The target is bacterial thioredoxin: MGAVAELTGASFEQDVLKSEVPVLVDFWAPWCGPCRHIAPVVEELALENGESVKVAKVNIDDHPGIAESYGISSIPTLMVFKAGDVVERLVGVQPKQRMQEVLDAAKG

The starting binder is a nanobody, numbered sequentially along its chain: QVQLVESGGGLVRTGGSLRLSCAASGSISSDALMKWYRQAPGLQREWIATIRSKRLIFYASSVEGRFTGSRENEETVYLYLNNLEPEDTAVYYCEVYERKTKDSYWGQGTQVTVSS

This is the structural model for those sequences.
Amino acid sequence: MGAVAELTGASFEQDVLKSEVPVLVDFWAPWCGPCRHIAPVVEELALENGESVKVAKVNIDDHPGIAESYGISSIPTLMVFKAGDVVERLVGVQPKQRMQEVLDAAKG
Amino acid sequence: QVQLVESGGGLVRTGGSLRLSCAASGSISSDALMKWYRQAPGLQREWIATIRSKRLIFYASSVEGRFTGSRENEETVYLYLNNLEPEDTAVYYCEVYERKTKDSYWGQGTQVTVSS
Repeated sequence: MGAVAELTGASFEQDVLKSEVPVLVDFWAPWCGPCRHIAPVVEELALENGESVKVAKVNIDDHPGIAESYGISSIPTLMVFKAGDVVERLVGVQPKQRMQEVLDAAKG
Repeated sequence: QVQLVESGGGLVRTGGSLRLSCAASGSISSDALMKWYRQAPGLQREWIATIRSKRLIFYASSVEGRFTGSRENEETVYLYLNNLEPEDTAVYYCEVYERKTKDSYWGQGTQVTVSS
């Protein structure tokens, strides 16, 4: 069981938009090689940050409406949500340190 | 069965542009994915774009902004290659992926060569 919650259309509002802590959302697809390469790093971030953030993922192949709503045209894309707003967007494969920096900024 | 034909490859100078086409013959479902891959010599095949519909197109970050996909209809997609660099030299392949059956159909590929 992974620390990264898999989101659906039904759970996106409750678990991301209404979250009391920042949420890192990983937009991915099974056929996306680079997405699979960063998945373990995203899992590490979820474990290391504990309850101070939520980490979740959206399979855009299963939930294309969510991807369209946020203008996702390149994957992987990571978005950080705070109080229902997107406060950071990281396109493509990113170093773990960069992902952590944006999470730290959102906490503060 | 489904047959795919890629076309539009060729030799082009750095900074040039090409339009690749992929045409399917036979029946494909309306929710099938048409995808573009490339394979440079000695490297593994690399996913570069997925064209789900006229509105839903997804790119690998390595080509975003330079490559643009489009879908003419259920059987025909394009890939516009702009600002080409020597590292874009590869055979470009089209795949039709049937999401429900998980069947894949591949074309023979079209060669793109970018000279300095």

All structures and binding effects here were predicted, not measured, and may be mistaken.

With Asp31Ser/Arg52Phe/Phe58Ile, the binder was predicted to grip the target better. In CDR2, Arg52 had formed a salt bridge with target Asp61; Phe52 instead lay against the target's Trp31, Ile60, Asp61 and Pro64, a largely nonpolar patch suited to an aromatic ring. Ile58 reached target Ser74 and Ile75, and framework Ser61 gained hydrogen bonds to both. Binder position 31 made no steady contact in either form. The credit could not be divided, and all three substitutions were kept.

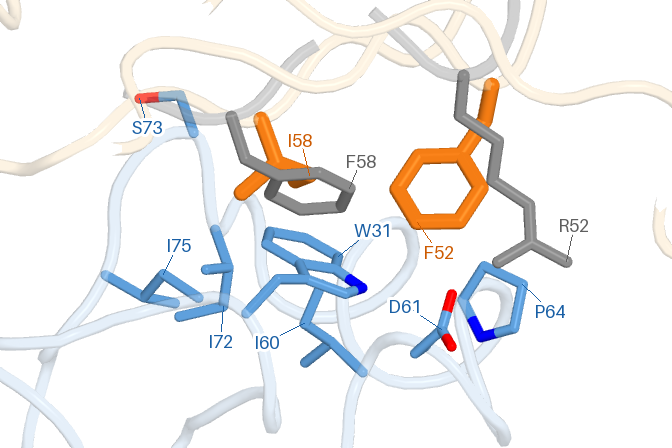
Phe58Ile and Arg52Phe near target Trp31, Ile60, Asp61, Pro64 and Ile75, with old side chains gray, new ones orange and target residues blue. Each close-up shows one of several predicted models, with close polar atoms joined by dashes; the text goes by what most predictions agree on, which may be fewer bonds.

Leu33Val/Arg99Lys, placed in the best design so far, shifted predicted binding favorably. In CDR1, Leu33 had only grazed target Asp61, and Val33 made no lasting contact. In CDR3, Lys99 preserved arginine's hydrogen bond to the backbone of the same aspartate. Binder Ile58 picked up target Ile72, but these small changes did not clearly explain the gain. Both substitutions were carried forward.

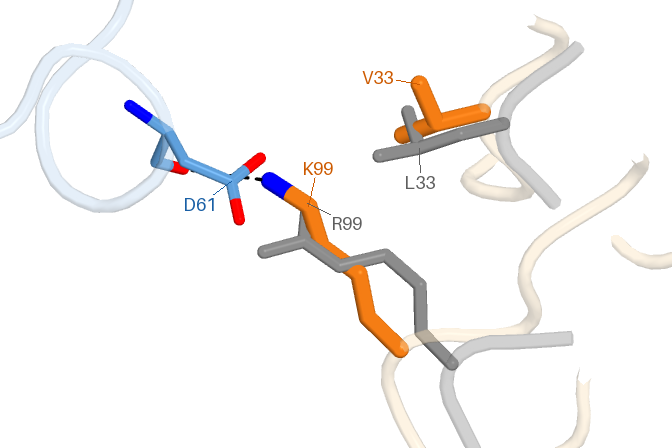
Arg99Lys and Leu33Val with target Asp61.

When Thr50Val/Phe52Tyr was applied, predicted binding went down. Val50 rested on target Trp31, as threonine had. Tyr52 hydrogen-bonded to target Asp61 and still touched Ile60, but lost phenylalanine's packing on Trp31 and Pro64. The new polar bond may have been poor compensation for that packing, and the mutant was dropped.

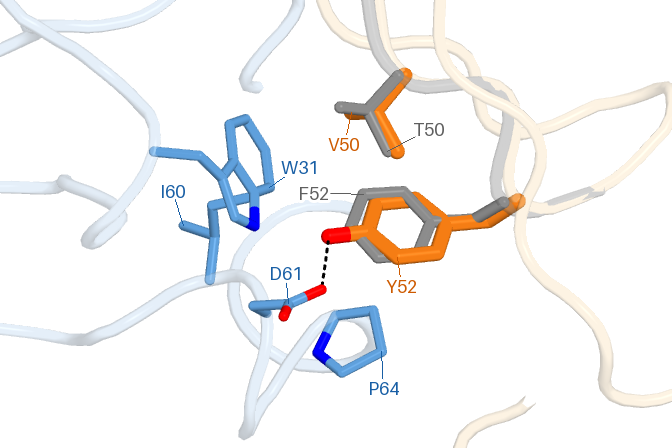
Phe52Tyr and Thr50Val near target Trp31, Ile60, Asp61 and Pro64.

With Thr50Val alone, the binder was expected to hold the target more tightly. Valine has threonine's shape with a methyl in place of the hydroxyl, which probably suited the ring of target Trp31. The gain came despite a few lost contacts, including the salt bridge from binder Arg55 to target Glu68. Val50 was kept, and the comparison pointed to Tyr52 as the previous mutant's liability.

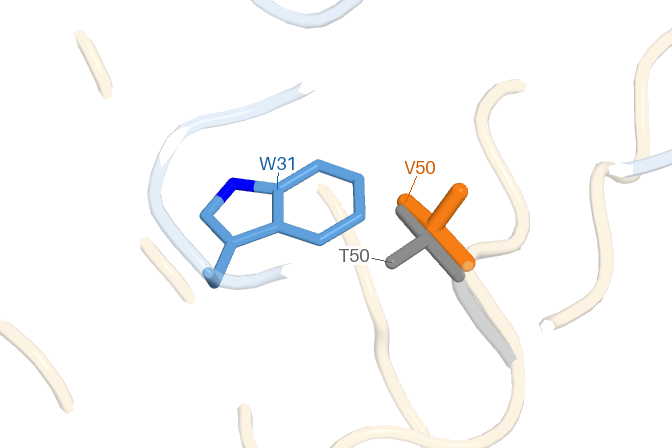
Thr50Val beside target Trp31.

Ala32Ser/Val50Thr/Ile58Phe shifted modelled binding sharply for the worse. Binder position 32 stayed out of steady contact, while Thr50 and the bulkier Phe58 both met target Trp31. The binder moved, gaining salt bridges to target Asp61 and Glu68, but its framework Trp47 lost hold of target Cys32 and Ile75. The added charge pairs apparently could not offset that disruption, and the mutant was discarded.

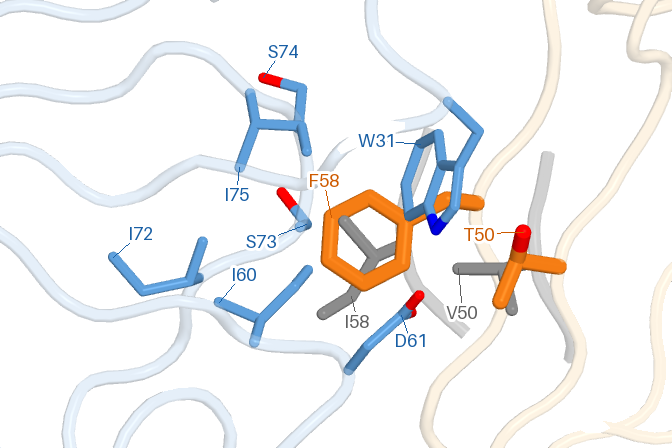
Ile58Phe and Val50Thr near target Trp31, Ile60 and Ile72 to Ile75.

When Lys35Ser/Val50Leu/Phe52Val was introduced, predicted binding fell steeply. Binder Lys35 and Val50 had both leaned on target Trp31, and Phe52 on Ile60 and Pro64. Shrinking two of these side chains and enlarging the third may have spoiled the fit, but no reliable bound structure emerged to show how. None of the three was retained.

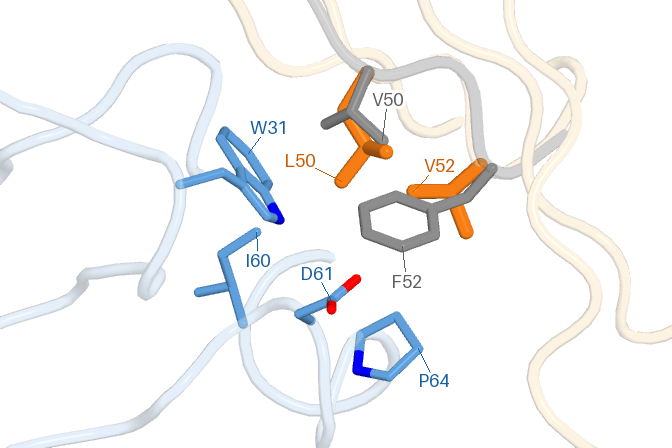
Phe52Val and Val50Leu with target Trp31, Ile60, Asp61 and Pro64.

With Lys35Val/Val50Met/Leu56Tyr, the computed grip was far weaker. Two contacts with target Trp31 were again altered, and a large ring replaced the CDR2 leucine that had lain against target Pro64 and Glu68. The binder could not be placed with confidence, so no single substitution could be blamed. The best design so far stood.

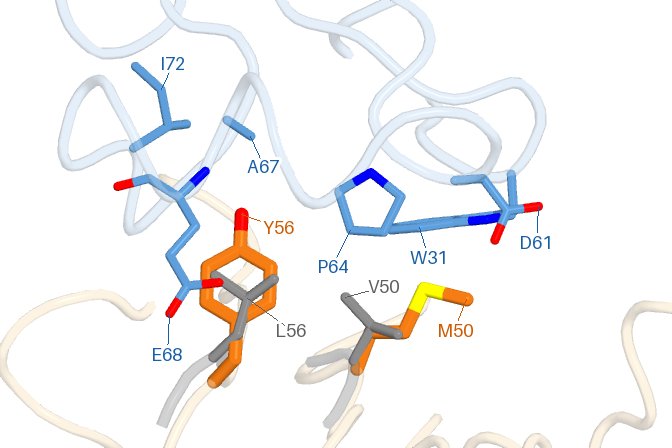
Leu56Tyr and Val50Met with target Trp31, Pro64, Ala67 and Glu68.

Ile58Phe by itself left predicted binding about where it was. The ring still touched target Ile60 but exchanged Ser74 and Ile75 for Pro64, Ala67, Ile72 and Ser73, apparently an even trade. Phenylalanine alone therefore did not account for the steep loss with Ala32Ser/Val50Thr/Ile58Phe. Isoleucine stayed.

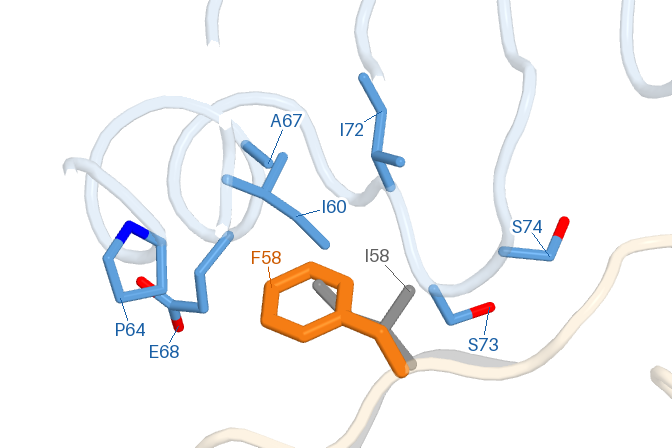
Ile58Phe near target Ile60, Pro64, Ala67, Ile72 and Ser73.

When Ile58Met was applied, expected binding dropped greatly. Methionine touched target Ile60 and Ala67 but gave up Ser74 and Ile75 without achieving phenylalanine's broad coverage. Being hydrophobic was evidently not enough here, and a slender, flexible chain may have filled the space poorly. It was rejected.

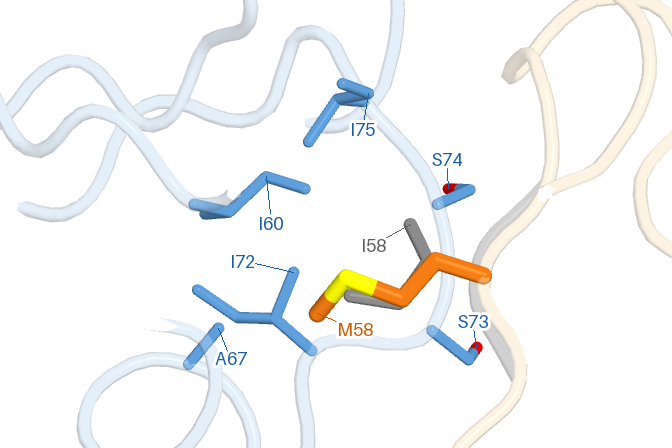
Ile58Met near target Ile60, Ala67, Ser74 and Ile75.

With Arg55Tyr/Ile58Met, the binder was predicted to grip much less well. Arg55 in CDR2 had merely brushed target Glu68, and tyrosine found no stable contact. Met58 touched target Ile60, Ala67 and Ser73, again missing Ser74 and Ile75. Methionine alone had already caused a large loss, so this discarded mutant said little about tyrosine.

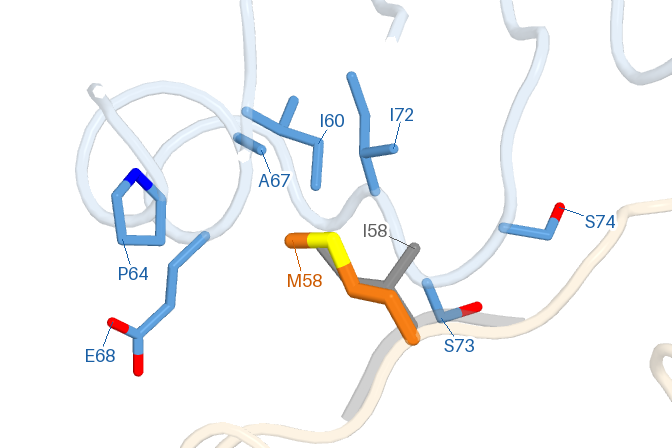
Ile58Met near target Ile60, Ala67 and Ser73.

Val50Thr/Ile58Phe/Lys99Arg, placed in the best design so far, moved computed binding strongly in the unfavorable direction. Thr50 hydrogen-bonded to target Trp31, Phe58 pressed on the same residue, and Arg99 spread across target Asp61, Asp62 and Pro64. As in the earlier mutant pairing Val50Thr with Ile58Phe, the binder shifted and its Trp47 left target Cys32 and Ile75. The repeat suggested that this pair unsettled the interface, and the mutant was set aside.

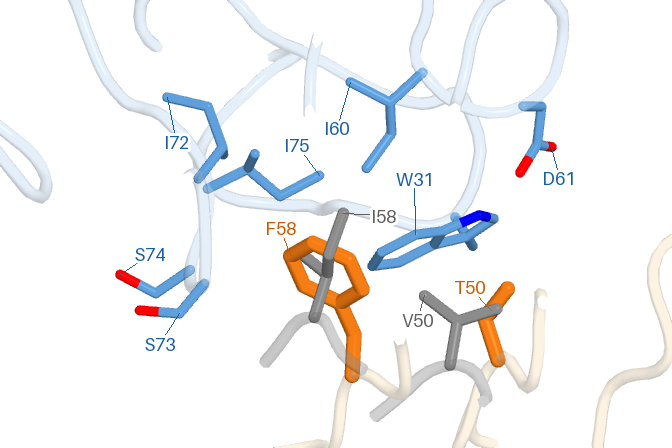
Ile58Phe and Val50Thr near target Trp31, Ile60 and Ile72 to Ile75.

When Lys35Thr/Arg55Asn was introduced, predicted binding went far down. No dependable complex was obtained. Binder Arg55 had been marginal at target Glu68, whereas Lys35 had packed on target Trp31, making loss of the long lysine chain the likelier, though unproven, cause. Neither substitution was kept.

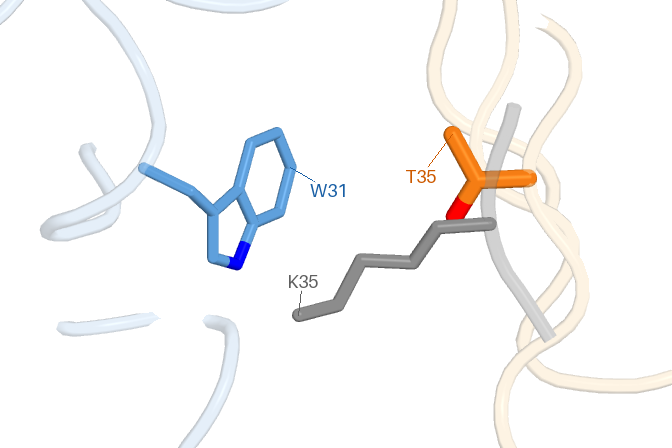
Lys35Thr with target Trp31.

With Phe52Ile/Arg55Lys/Ile58Val, the modelled grip was much poorer. Lys55 rested on target Glu68, but Ile52 lost target Pro64, and Val58 traded target Ser74 and Ile75 for Trp31 and Ser73. Framework Ser61 also lost its hydrogen bonds to target Ser74 and Ile75. The smaller hydrophobic side chains may have let the binder settle differently, and the mutant was dropped.

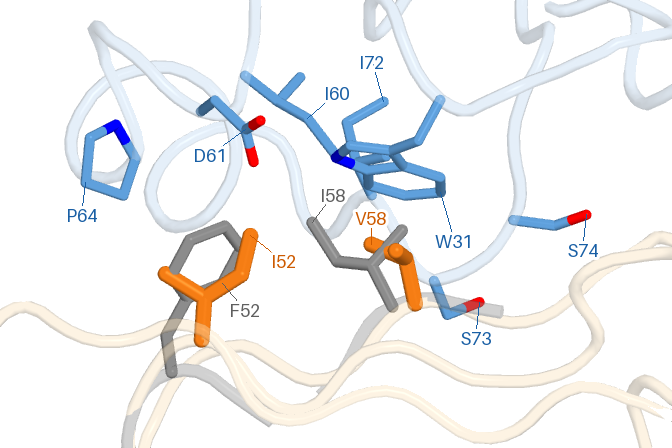
Ile58Val and Phe52Ile near target Trp31, Ile60, Pro64, Ser73 and Ser74.

Tyr59Ser left expected binding essentially unchanged. This CDR2 position bonded backbone to backbone with target Ser73 and Ile75, and serine did the same. Such bonds need no particular side chain, which probably made the ring dispensable. With nothing gained, tyrosine remained.

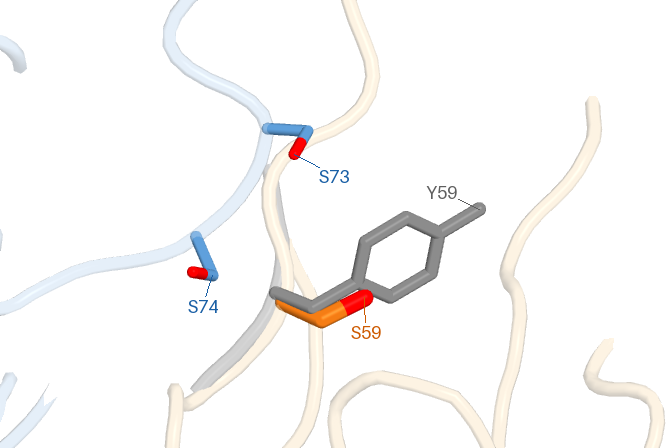
Tyr59Ser beside target Ser73 and Ser74.

When Arg55Thr was applied, predicted binding stayed flat. Both side chains only skimmed target Glu68, so the positive charge seemed to contribute little. Arginine was retained, and the result added to the suspicion that Lys35Thr had caused the loss in Lys35Thr/Arg55Asn.

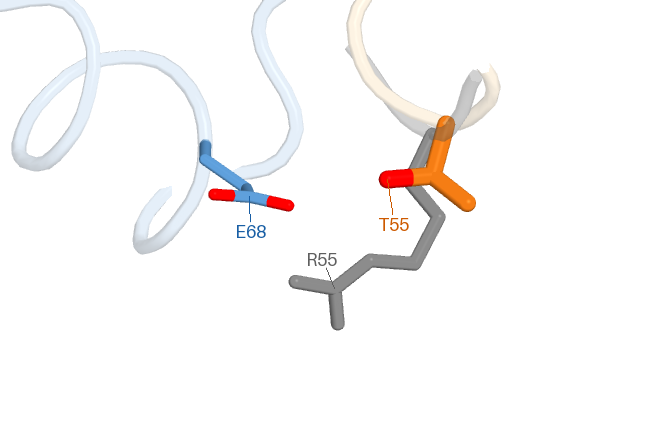
Arg55Thr near target Glu68.

With Leu56Gly, the binder was computed to grip the target less well. Removing the side chain abolished its packing on Pro64 and Glu68 in the target's helix, and may also have loosened CDR2. Binder Arg55 gained contact with that proline and a salt bridge to the glutamate, apparently without making up the loss. Leucine was kept.

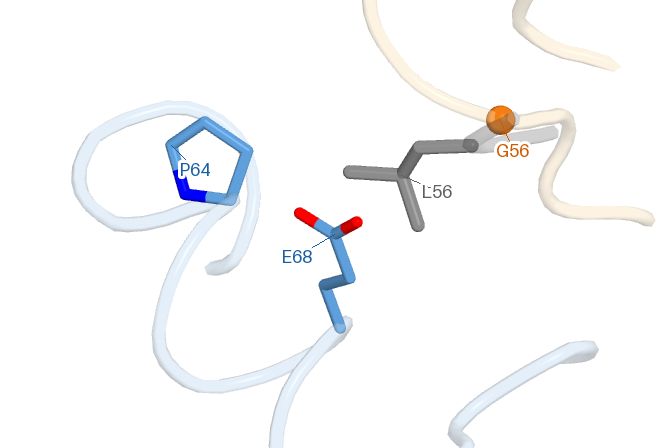
Leu56Gly near target Pro64 and Glu68.

Lys35Phe/Lys99Arg shifted predicted binding heavily for the worse. Phe35 still packed on target Trp31, and Arg99 added a salt bridge to its backbone hydrogen bond with target Asp61. These contacts did not explain the loss, although every mutant lacking Lys35 had fared badly. The pair was rejected.

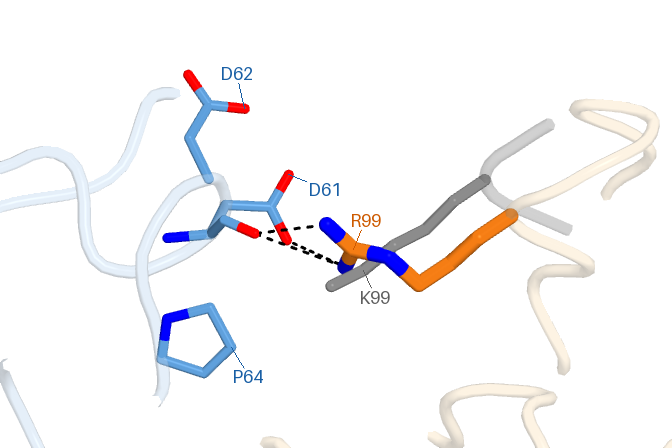
Lys99Arg near target Asp61, Asp62 and Pro64.

The best design overall carried Asp31Ser/Leu33Val/Thr50Val/Arg52Phe/Phe58Ile/Arg99Lys. It was predicted to bind far better than the starting nanobody, with a confidently modelled interface.

Its sequence was: QVQLVESGGGLVRTGGSLRLSCAASGSISSSAVMKWYRQAPGLQREWIAVIFSKRLIIYASSVEGRFTGSRENEETVYLYLNNLEPEDTAVYYCEVYEKKTKDSYWGQGTQVTVSS

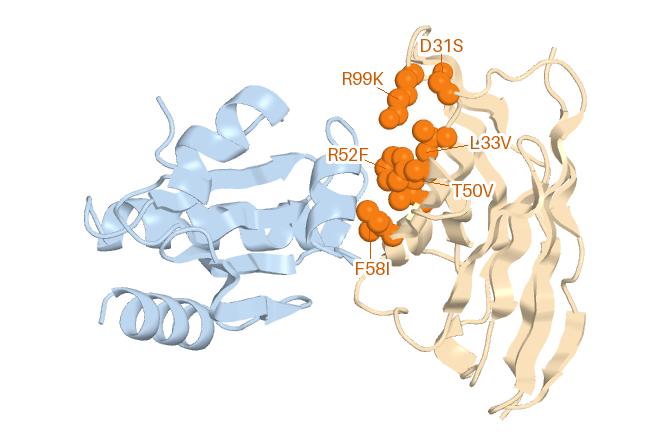
The whole final complex, with the target pale blue, the binder pale orange and side chains that differ from the start as orange spheres.

The predictions favored close, mostly nonpolar packing around the target's Trp31, Ile60, Pro64 and Ile75. Against Trp31 they favored a small hydrophobic valine at binder position 50, alongside Trp47 and Lys35, though the lysine was only ever replaced together with other residues. Over target Ile60 and Pro64, phenylalanine at binder position 52 did better than tyrosine. Binder position 56 benefited from leucine's bulk, and position 58 accepted isoleucine or, with Val50 present, phenylalanine. Binder residues 59, Ser61 and Glu64 supplied hydrogen bonds to the target loop from Ser73 to Pro76, and Lys99 bonded to the backbone of target Asp61. Binder positions 55 and 59 tolerated small polar side chains.

The predictions argued against methionine at binder position 58, glycine at 56, Thr50 paired with Phe58, and changes that pulled Trp47 away from target Cys32 and Ile75. Extra salt bridges to the target's Asp61 or Glu68 were no substitute for well-fitted packing.